The target is the bacterial transcription elongation factor GreA.

Target sequence: MGLDDVYLTPQGYEKLKEELEYLEKTKRREISKALEYARSLGDISENAEYDSAKNEQAHCEKRIAELKDKLSRAKVIDSKNIPQDQVFFGAKVLLSDLDTAEECEYMLVSKEEADYEAGKISLDSPVGKAILQKRVDDIVEINVPAGIIKYKILKISR

Starting binder sequence: SPYEGYSEEELEILRKRLAELEASMAGFKAYLFFGEPMSEEELKEGIYKYKEIKRIMKILRANQ

This is the structural model for those sequences.
Amino acid sequence: MGLDDVYLTPQGYEKLKEELEYLEKTKRREISKALEYARSLGDISENAEYDSAKNEQAHCEKRIAELKDKLSRAKVIDSKNIPQDQVFFGAKVLLSDLDTAEECEYMLVSKEEADYEAGKISLDSPVGKAILQKRVDDIVEINVPAGIIKYKILKISR
Amino acid sequence: SPYEGYSEEELEILRKRLAELEASMAGFKAYLFFGEPMSEEELKEGIYKYKEIKRIMKILRANQ
């Protein structure tokens, strides 16, 4: 799985599905009715109700397209069924740099939630990908041009 | 020990070097931890700086 994946919790996935269902089954239909009514009023070229409904239609259709794309690329990660001794979404991981023995703790989060100063690293970053699904005492290598960064996983917690 | 034997003047030079290196690392950190793309030349420079920062920090700790 590459950098194009969208990682979501089960709750996050369901929330997006509910929004898409509302937009497709309710909001889109309301807008269609508003457009029909506005057209029945006559001159479309100077019809504020028509212009307003068309603007709402554009925003609605854009959001529907965005949700469909995000959901089609979604990988749902459910930590309930994963052994607690593996690095997974939402895990806190204590890493030891094998060159310096420095220890740093990171939380593995989605790309949207990543914040280096808060110690939150992205699932699809080089470090995030290297530690995903690894266990305590595993050694991971990040290959970059002209070098390799090596870490050992010391501890996994939630 | 490769981390001992530095004069106070040398340690001050290393502190200034460390600050310069750290100020220049935002792009490499964005690559490593956020997945932001970098060119191969930028990555070579970034890994060199990363390792140099770690080396200097270890020297400074050993001489405190």

All structures and effects on binding described here are predicted, not measured, and may be in error.

The first mutant carries Y31N in helix 1 of the binder, and its predicted affinity decreases relative to the starting design. The original tyrosine rests against P126 and V144 of the target. With asparagine, the binder cannot be placed reliably on GreA, so the new contacts are unknown. A short, polar amide is probably a poor substitute for a broad ring over these nonpolar side chains. The starting design is retained.

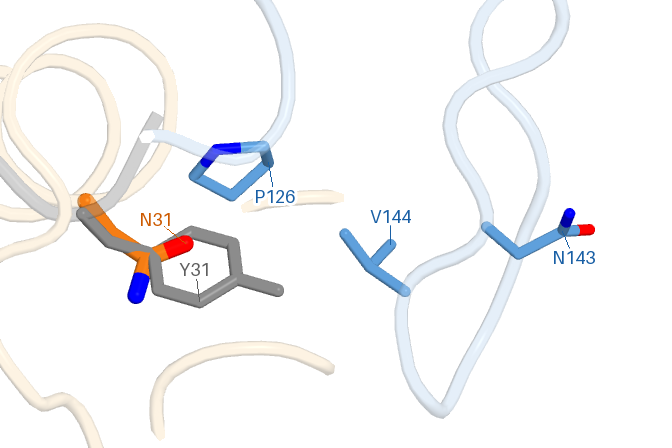
Binder replacement Y31N, with the old side chain in gray, the new one in orange, and target residues P126, N143 and V144 in blue. In every panel, a dashed line is a polar contact in that particular model; the text counts only contacts that most of the models share.

F33S, also in helix 1, is predicted to be strongly deleterious. Binder F33 lies among target residues Y106, Y116, I121 and V127, while its backbone forms hydrogen bonds with target S125 and the backbone of S122. This mutant also yields no dependable model of the complex. Removing the phenyl ring presumably leaves a hydrophobic site unfilled, and the replacement is discarded.

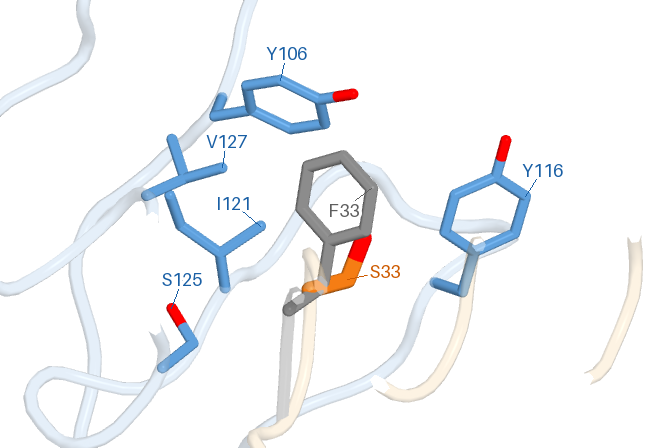
F33S in the binder, shown with target residues Y106, Y116, I121, S125 and V127.

At the neighboring binder position, F34L produces a large increase in predicted affinity. Leucine touches the same target residues as phenylalanine: A114 and D115 in a loop, and Y116 in a helix. Elsewhere, binder K54 gains packing and a salt bridge with target D99, while binder Y31, L32 and K44 lose their packing against target V144, V127 and A146, respectively. The smaller, branched side chain may let the binder settle more comfortably, although this mixture of gains and losses does not clearly account for so large an effect. The F34L mutant becomes the best design so far.

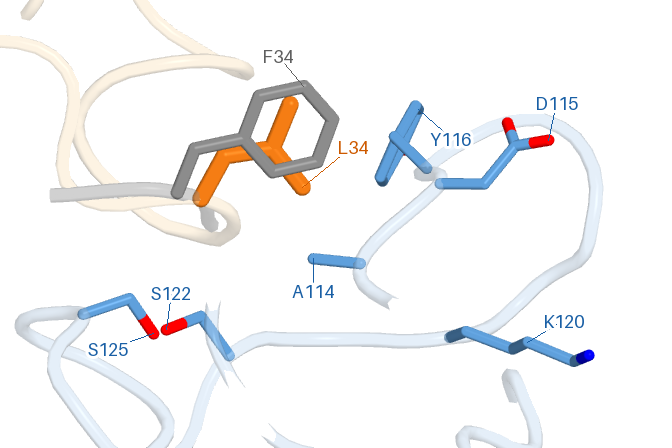
F34L in the binder, beside target residues A114, D115, Y116, K120, S122 and S125.

Adding I47Y, in helix 2 of the binder, is expected to enhance affinity. Isoleucine contacts V144, A146, G147 and I149, where the target chain runs from one strand through a loop into another. Tyrosine keeps these contacts and also reaches target I148. Binder K44 and Y48 now meet target A146, although binder L34 loses touch with target D115. The likely advantage is that a large, flat ring covers more of this mostly nonpolar surface. The best design so far now carries F34L and I47Y.

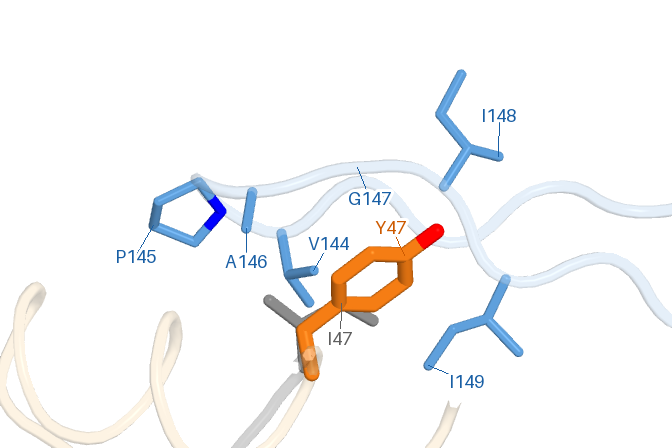
Binder replacement I47Y and the target segment from V144 to I149.

When F33S is made in this new background, the calculation disfavors it. Here the complex can be modelled: binder S33 keeps the backbone hydrogen bonds to target S122 and S125 and still touches Y116 and I121, but it no longer reaches Y106 or V127. Because the hydrogen bonds survive, the comparison suggests that the ring makes its own contribution through hydrophobic packing. F33 stays in the binder.

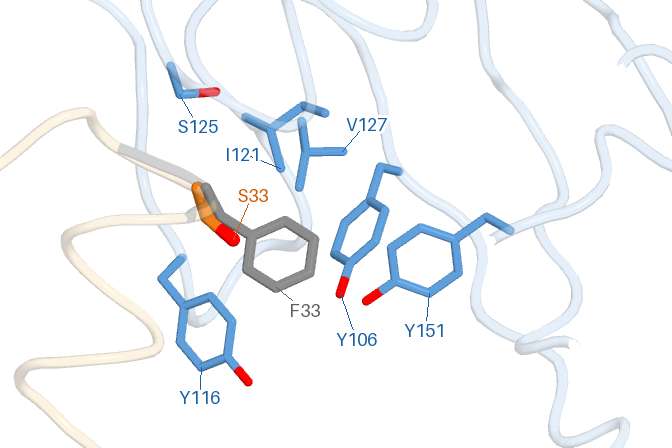
F33S in the binder, with target residues Y106, Y116, I121, S125, V127 and Y151.

Predicted affinity decreases with Y47A. Of the target surface covered by the tyrosine, alanine touches only V144. Binder E40 also loses target P145, and binder K44 loses target A146. A methyl group appears too small to span this region, and the changes at neighboring positions suggest that the ring helps hold helix 2 against the target loop. Y47 is kept.

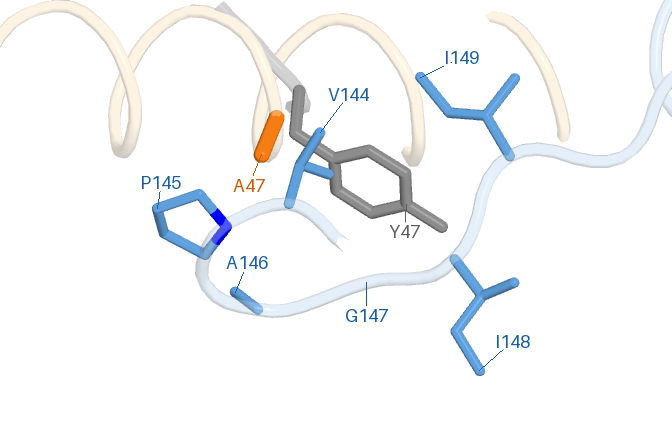
Y47A in the binder, alongside target residues V144 through I149.

The next mutant, Y48F, is predicted to be neutral. At this helix 2 position, either ring lies against target A146. Since the two side chains differ only by a hydroxyl group, that group seems to add little to the interface. The best design so far is unchanged.

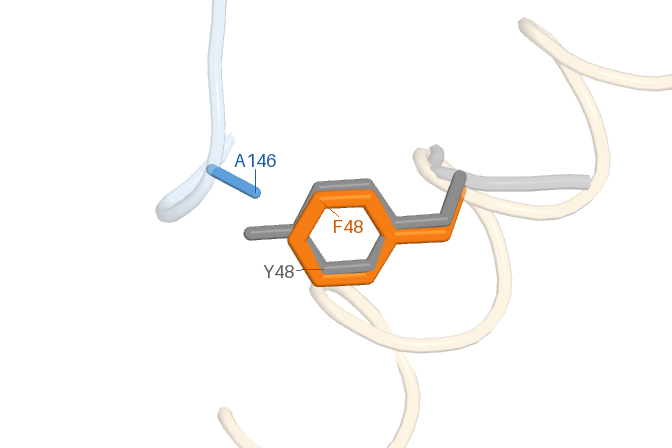
Binder replacement Y48F next to target A146.

L32Y, in helix 1, is expected to reduce affinity sharply. Binder L32 presses against target I149, and its backbone forms hydrogen bonds with target S125 and V127. Tyrosine preserves those bonds but exchanges I149 for target P126, I142 and V144. Binder L34 regains target D115, whereas binder K44 and Y50 lose their packing with target A146 and D97, respectively. One interpretation is that the longer ring shifts the binder and brings a polar hydroxyl into hydrophobic surroundings. Touching more of the target need not mean fitting it better, and leucine is retained.

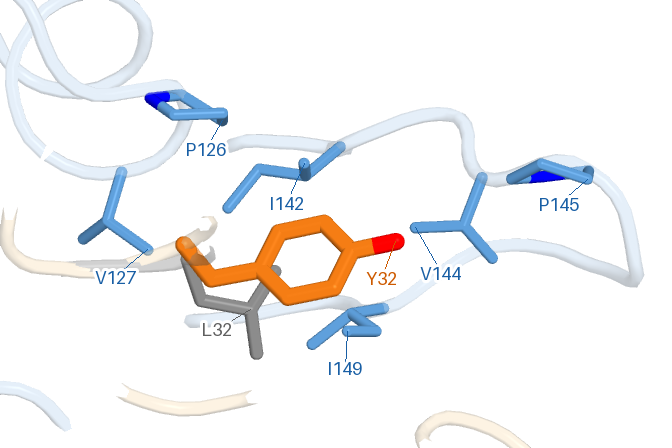
L32Y in the binder, among target residues P126, V127, I142, V144, P145 and I149.

With K58Y, toward the end of helix 2, predicted affinity is essentially unchanged. The lysine lies against target D99, while the tyrosine forms a hydrogen bond to the backbone of that loop residue. The two interactions may be of similar value, since a new hydrogen bond often just replaces one made with water. The replacement is not carried forward.

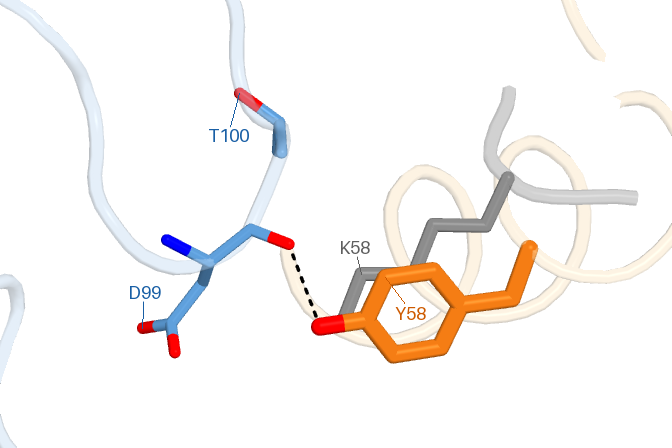
Binder replacement K58Y near D99 and T100 of the target.

The calculation neither favors nor disfavors E9A. At this position early in helix 1, neither glutamate nor alanine makes a persistent contact with GreA. Both suit a helix, so the neutral result is consistent with a site outside the interface. The binder keeps E9.

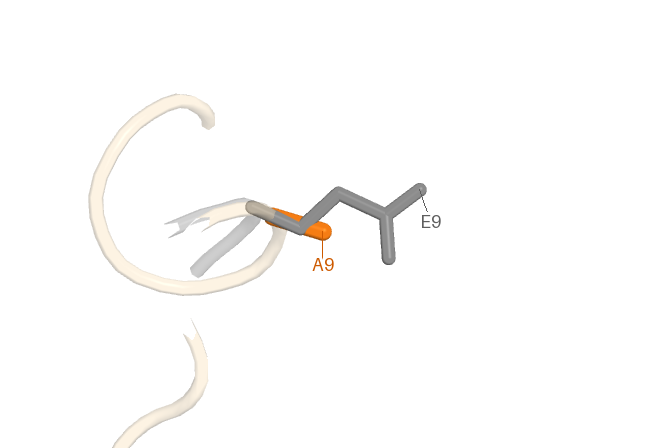
E9A in the binder, with no target residue close enough to be drawn.

L43Y, in helix 2, causes a large decrease in predicted affinity. Both leucine and tyrosine contact target P145, but in the mutant the adjacent binder residue, K44, loses its own contact with that proline. The bulkier ring may prevent the helix from seating closely against the loop, though the contacts alone do not explain the size of the penalty. L43 remains in place.

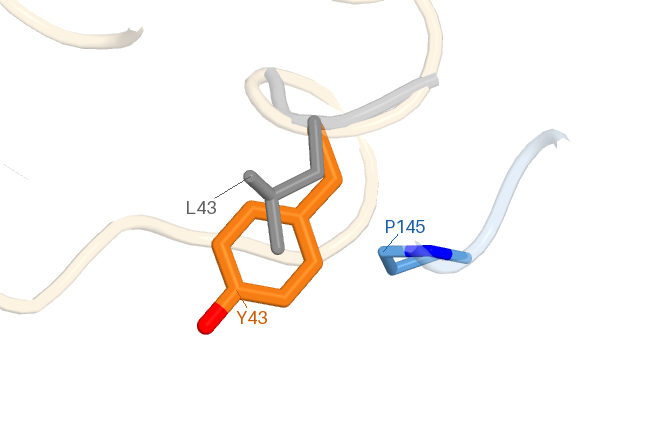
L43Y in the binder, beside target P145.

The replacement Y47Q is predicted to be deleterious. Glutamine maintains contact with target V144 and A146 but gives up G147, I148 and I149. Binder K51 gains a hydrogen bond to the backbone of target A146, yet binder K44 and Y48 no longer touch that alanine, and binder Y50 loses packing with target D97. Taken with isoleucine and alanine, glutamine suggests that this position benefits from the broad face of a ring, which a flexible polar chain cannot supply. Tyrosine again stays.

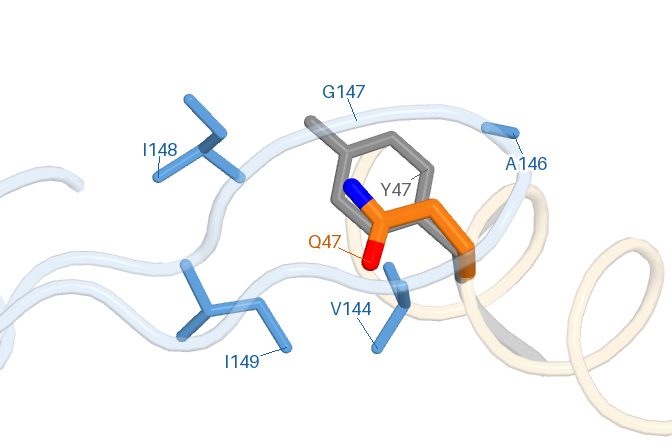
Binder replacement Y47Q with target residues V144, A146, G147, I148 and I149.

Shortening an acidic side chain in helix 2 through E40D is expected to have little effect on affinity. Aspartate touches target P145 just as glutamate does, and the negative charge is conserved. This contact apparently tolerates the loss of a methylene group. With no advantage to the mutant, E40 is retained.

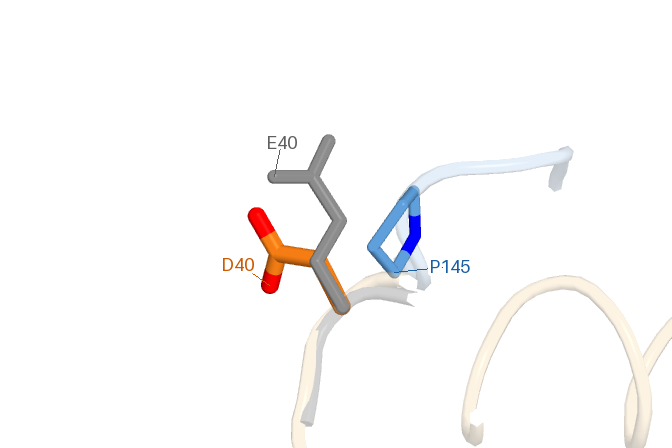
E40D in the binder, shown with P145 of the target.

L32F is disfavored by the calculation. Phenylalanine keeps the leucine's contact with target I149 and adds packing against P126, V127, I142 and Y151. The backbone hydrogen bond to target V127 persists, but the one to S125 is lost, as is the packing of binder Y50 against target D97. Both aromatic replacements at position 32 thus disturb the same contact on the other helix, which points to excess bulk as a shared problem. The heavier penalty for tyrosine may reflect its added hydroxyl. The best design so far keeps L32.

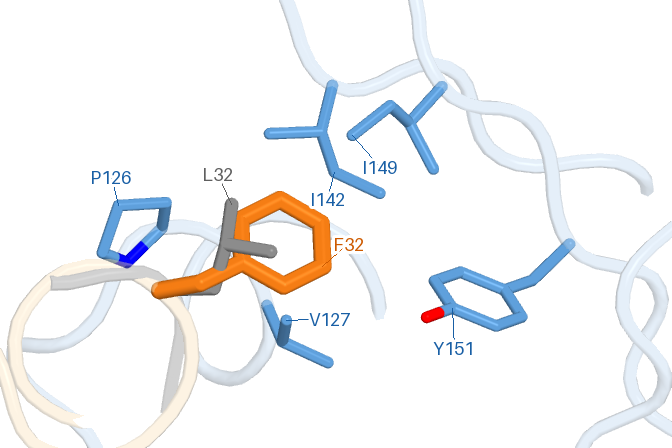
Binder replacement L32F amid target residues P126, V127, I142, I149 and Y151.

Restoring the original side chain with L34F decreases predicted affinity. Phenylalanine contacts target D115 in addition to A114 and Y116, which leucine already touches. In helix 2, however, binder Y50 loses packing with target D97, and binder R61 loses a hydrogen bond to the backbone of target T100. Leucine is therefore preferred with either isoleucine or tyrosine at position 47, possibly because the larger ring at position 34 alters how the whole binder sits. L34 is kept.

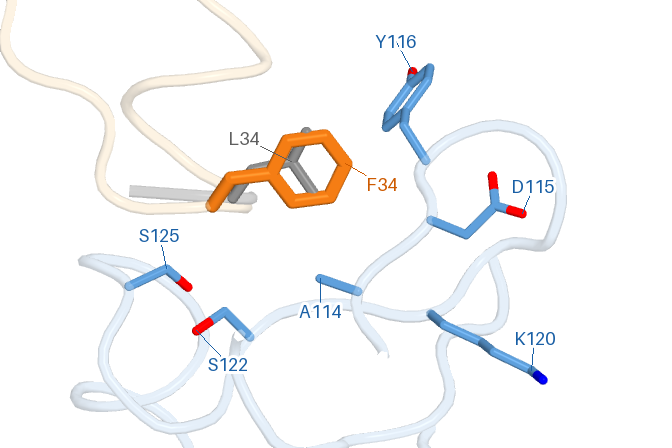
L34F in the binder, with target residues A114, D115, Y116, K120, S122 and S125.

The Y31L mutant is expected to have reduced affinity. In the best design so far, binder Y31 lies against target P126, whereas leucine only grazes P126 and S125. Aromatic rings often stack well on proline. Since both polar asparagine and nonpolar leucine fall short here, the shape and reach of tyrosine probably matter more than hydrophobicity alone. The replacement is set aside.

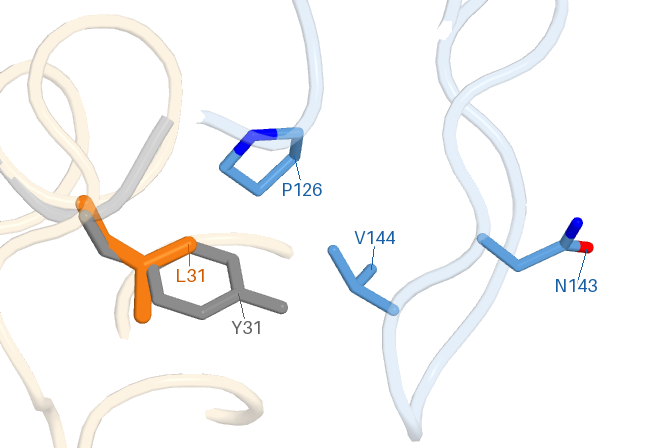
Binder replacement Y31L near target residues P126, N143 and V144.

K54A, in helix 2, is predicted to be strongly beneficial. In the best design so far, binder K54 contacts target D99 and T100 but forms no salt bridge, and alanine preserves both contacts. Binder Y50 gains packing against target D99, while binder E22 comes close to target E102, a potentially repulsive pairing of negative charges. Alanine favors helix formation, and its small size may allow a closer approach to the target loop, although the contacts offer only a partial explanation. The replacement is carried forward.

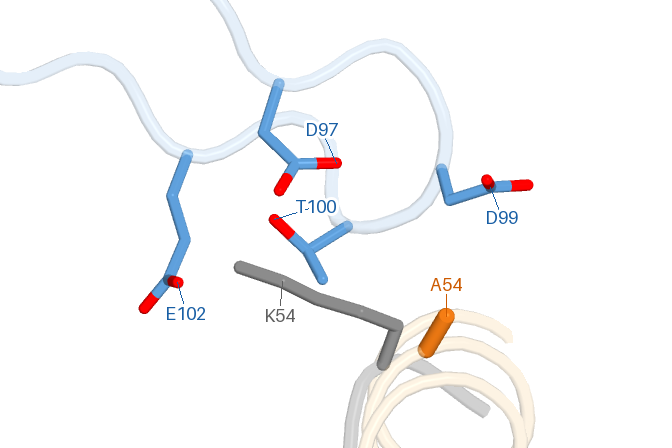
K54A in the binder, beside target residues D97, D99, T100 and E102.

The best design overall combines F34L, I47Y and K54A. Its predicted affinity is much higher than that of the starting binder, and its interface is modelled with confidence.

Final binder sequence: SPYEGYSEEELEILRKRLAELEASMAGFKAYLFLGEPMSEEELKEGYYKYKEIARIMKILRANQ

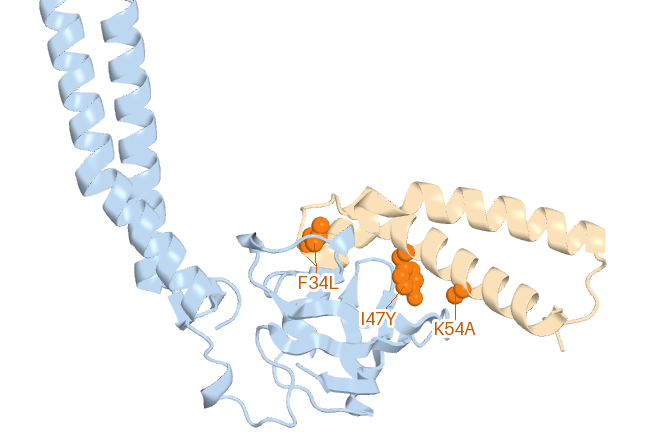
The complete final complex, with GreA in pale blue, the binder in pale orange, and the side chains that differ from the starting design as orange spheres.

The predictions favor a binder whose first helix presents hydrophobic side chains of well-matched sizes. Aromatic rings are preferred at position 31, against target P126, and at position 33, among target Y106, Y116, I121 and V127. Leucine is preferred at position 32, against target I149, and at position 34, against target A114 and Y116. Backbone hydrogen bonds from binder residues 32 and 33 to target S122, S125 and V127 accompany this packing.

On the second helix, the calculation favors leucine over tyrosine at position 43, beside target P145. It favors tyrosine at position 47, where the side chain covers target V144 and A146 through I149 and, in the final model, forms a hydrogen bond to the backbone of I148. Alanine is preferred to lysine at position 54, even though the nearby target surface is acidic. In the final model, other binder residues supply the polar interactions there: Y50 forms hydrogen bonds with target D97 and D99, K51 a salt bridge with D99, and R61 a hydrogen bond with the backbone of T100.

Binder positions 9, 40, 48 and 58 tolerate the replacement tried at each. According to the predictions, the changes to avoid are removing the rings at positions 31, 33 and 47, and putting aromatic rings in place of the leucines at positions 32, 34 and 43.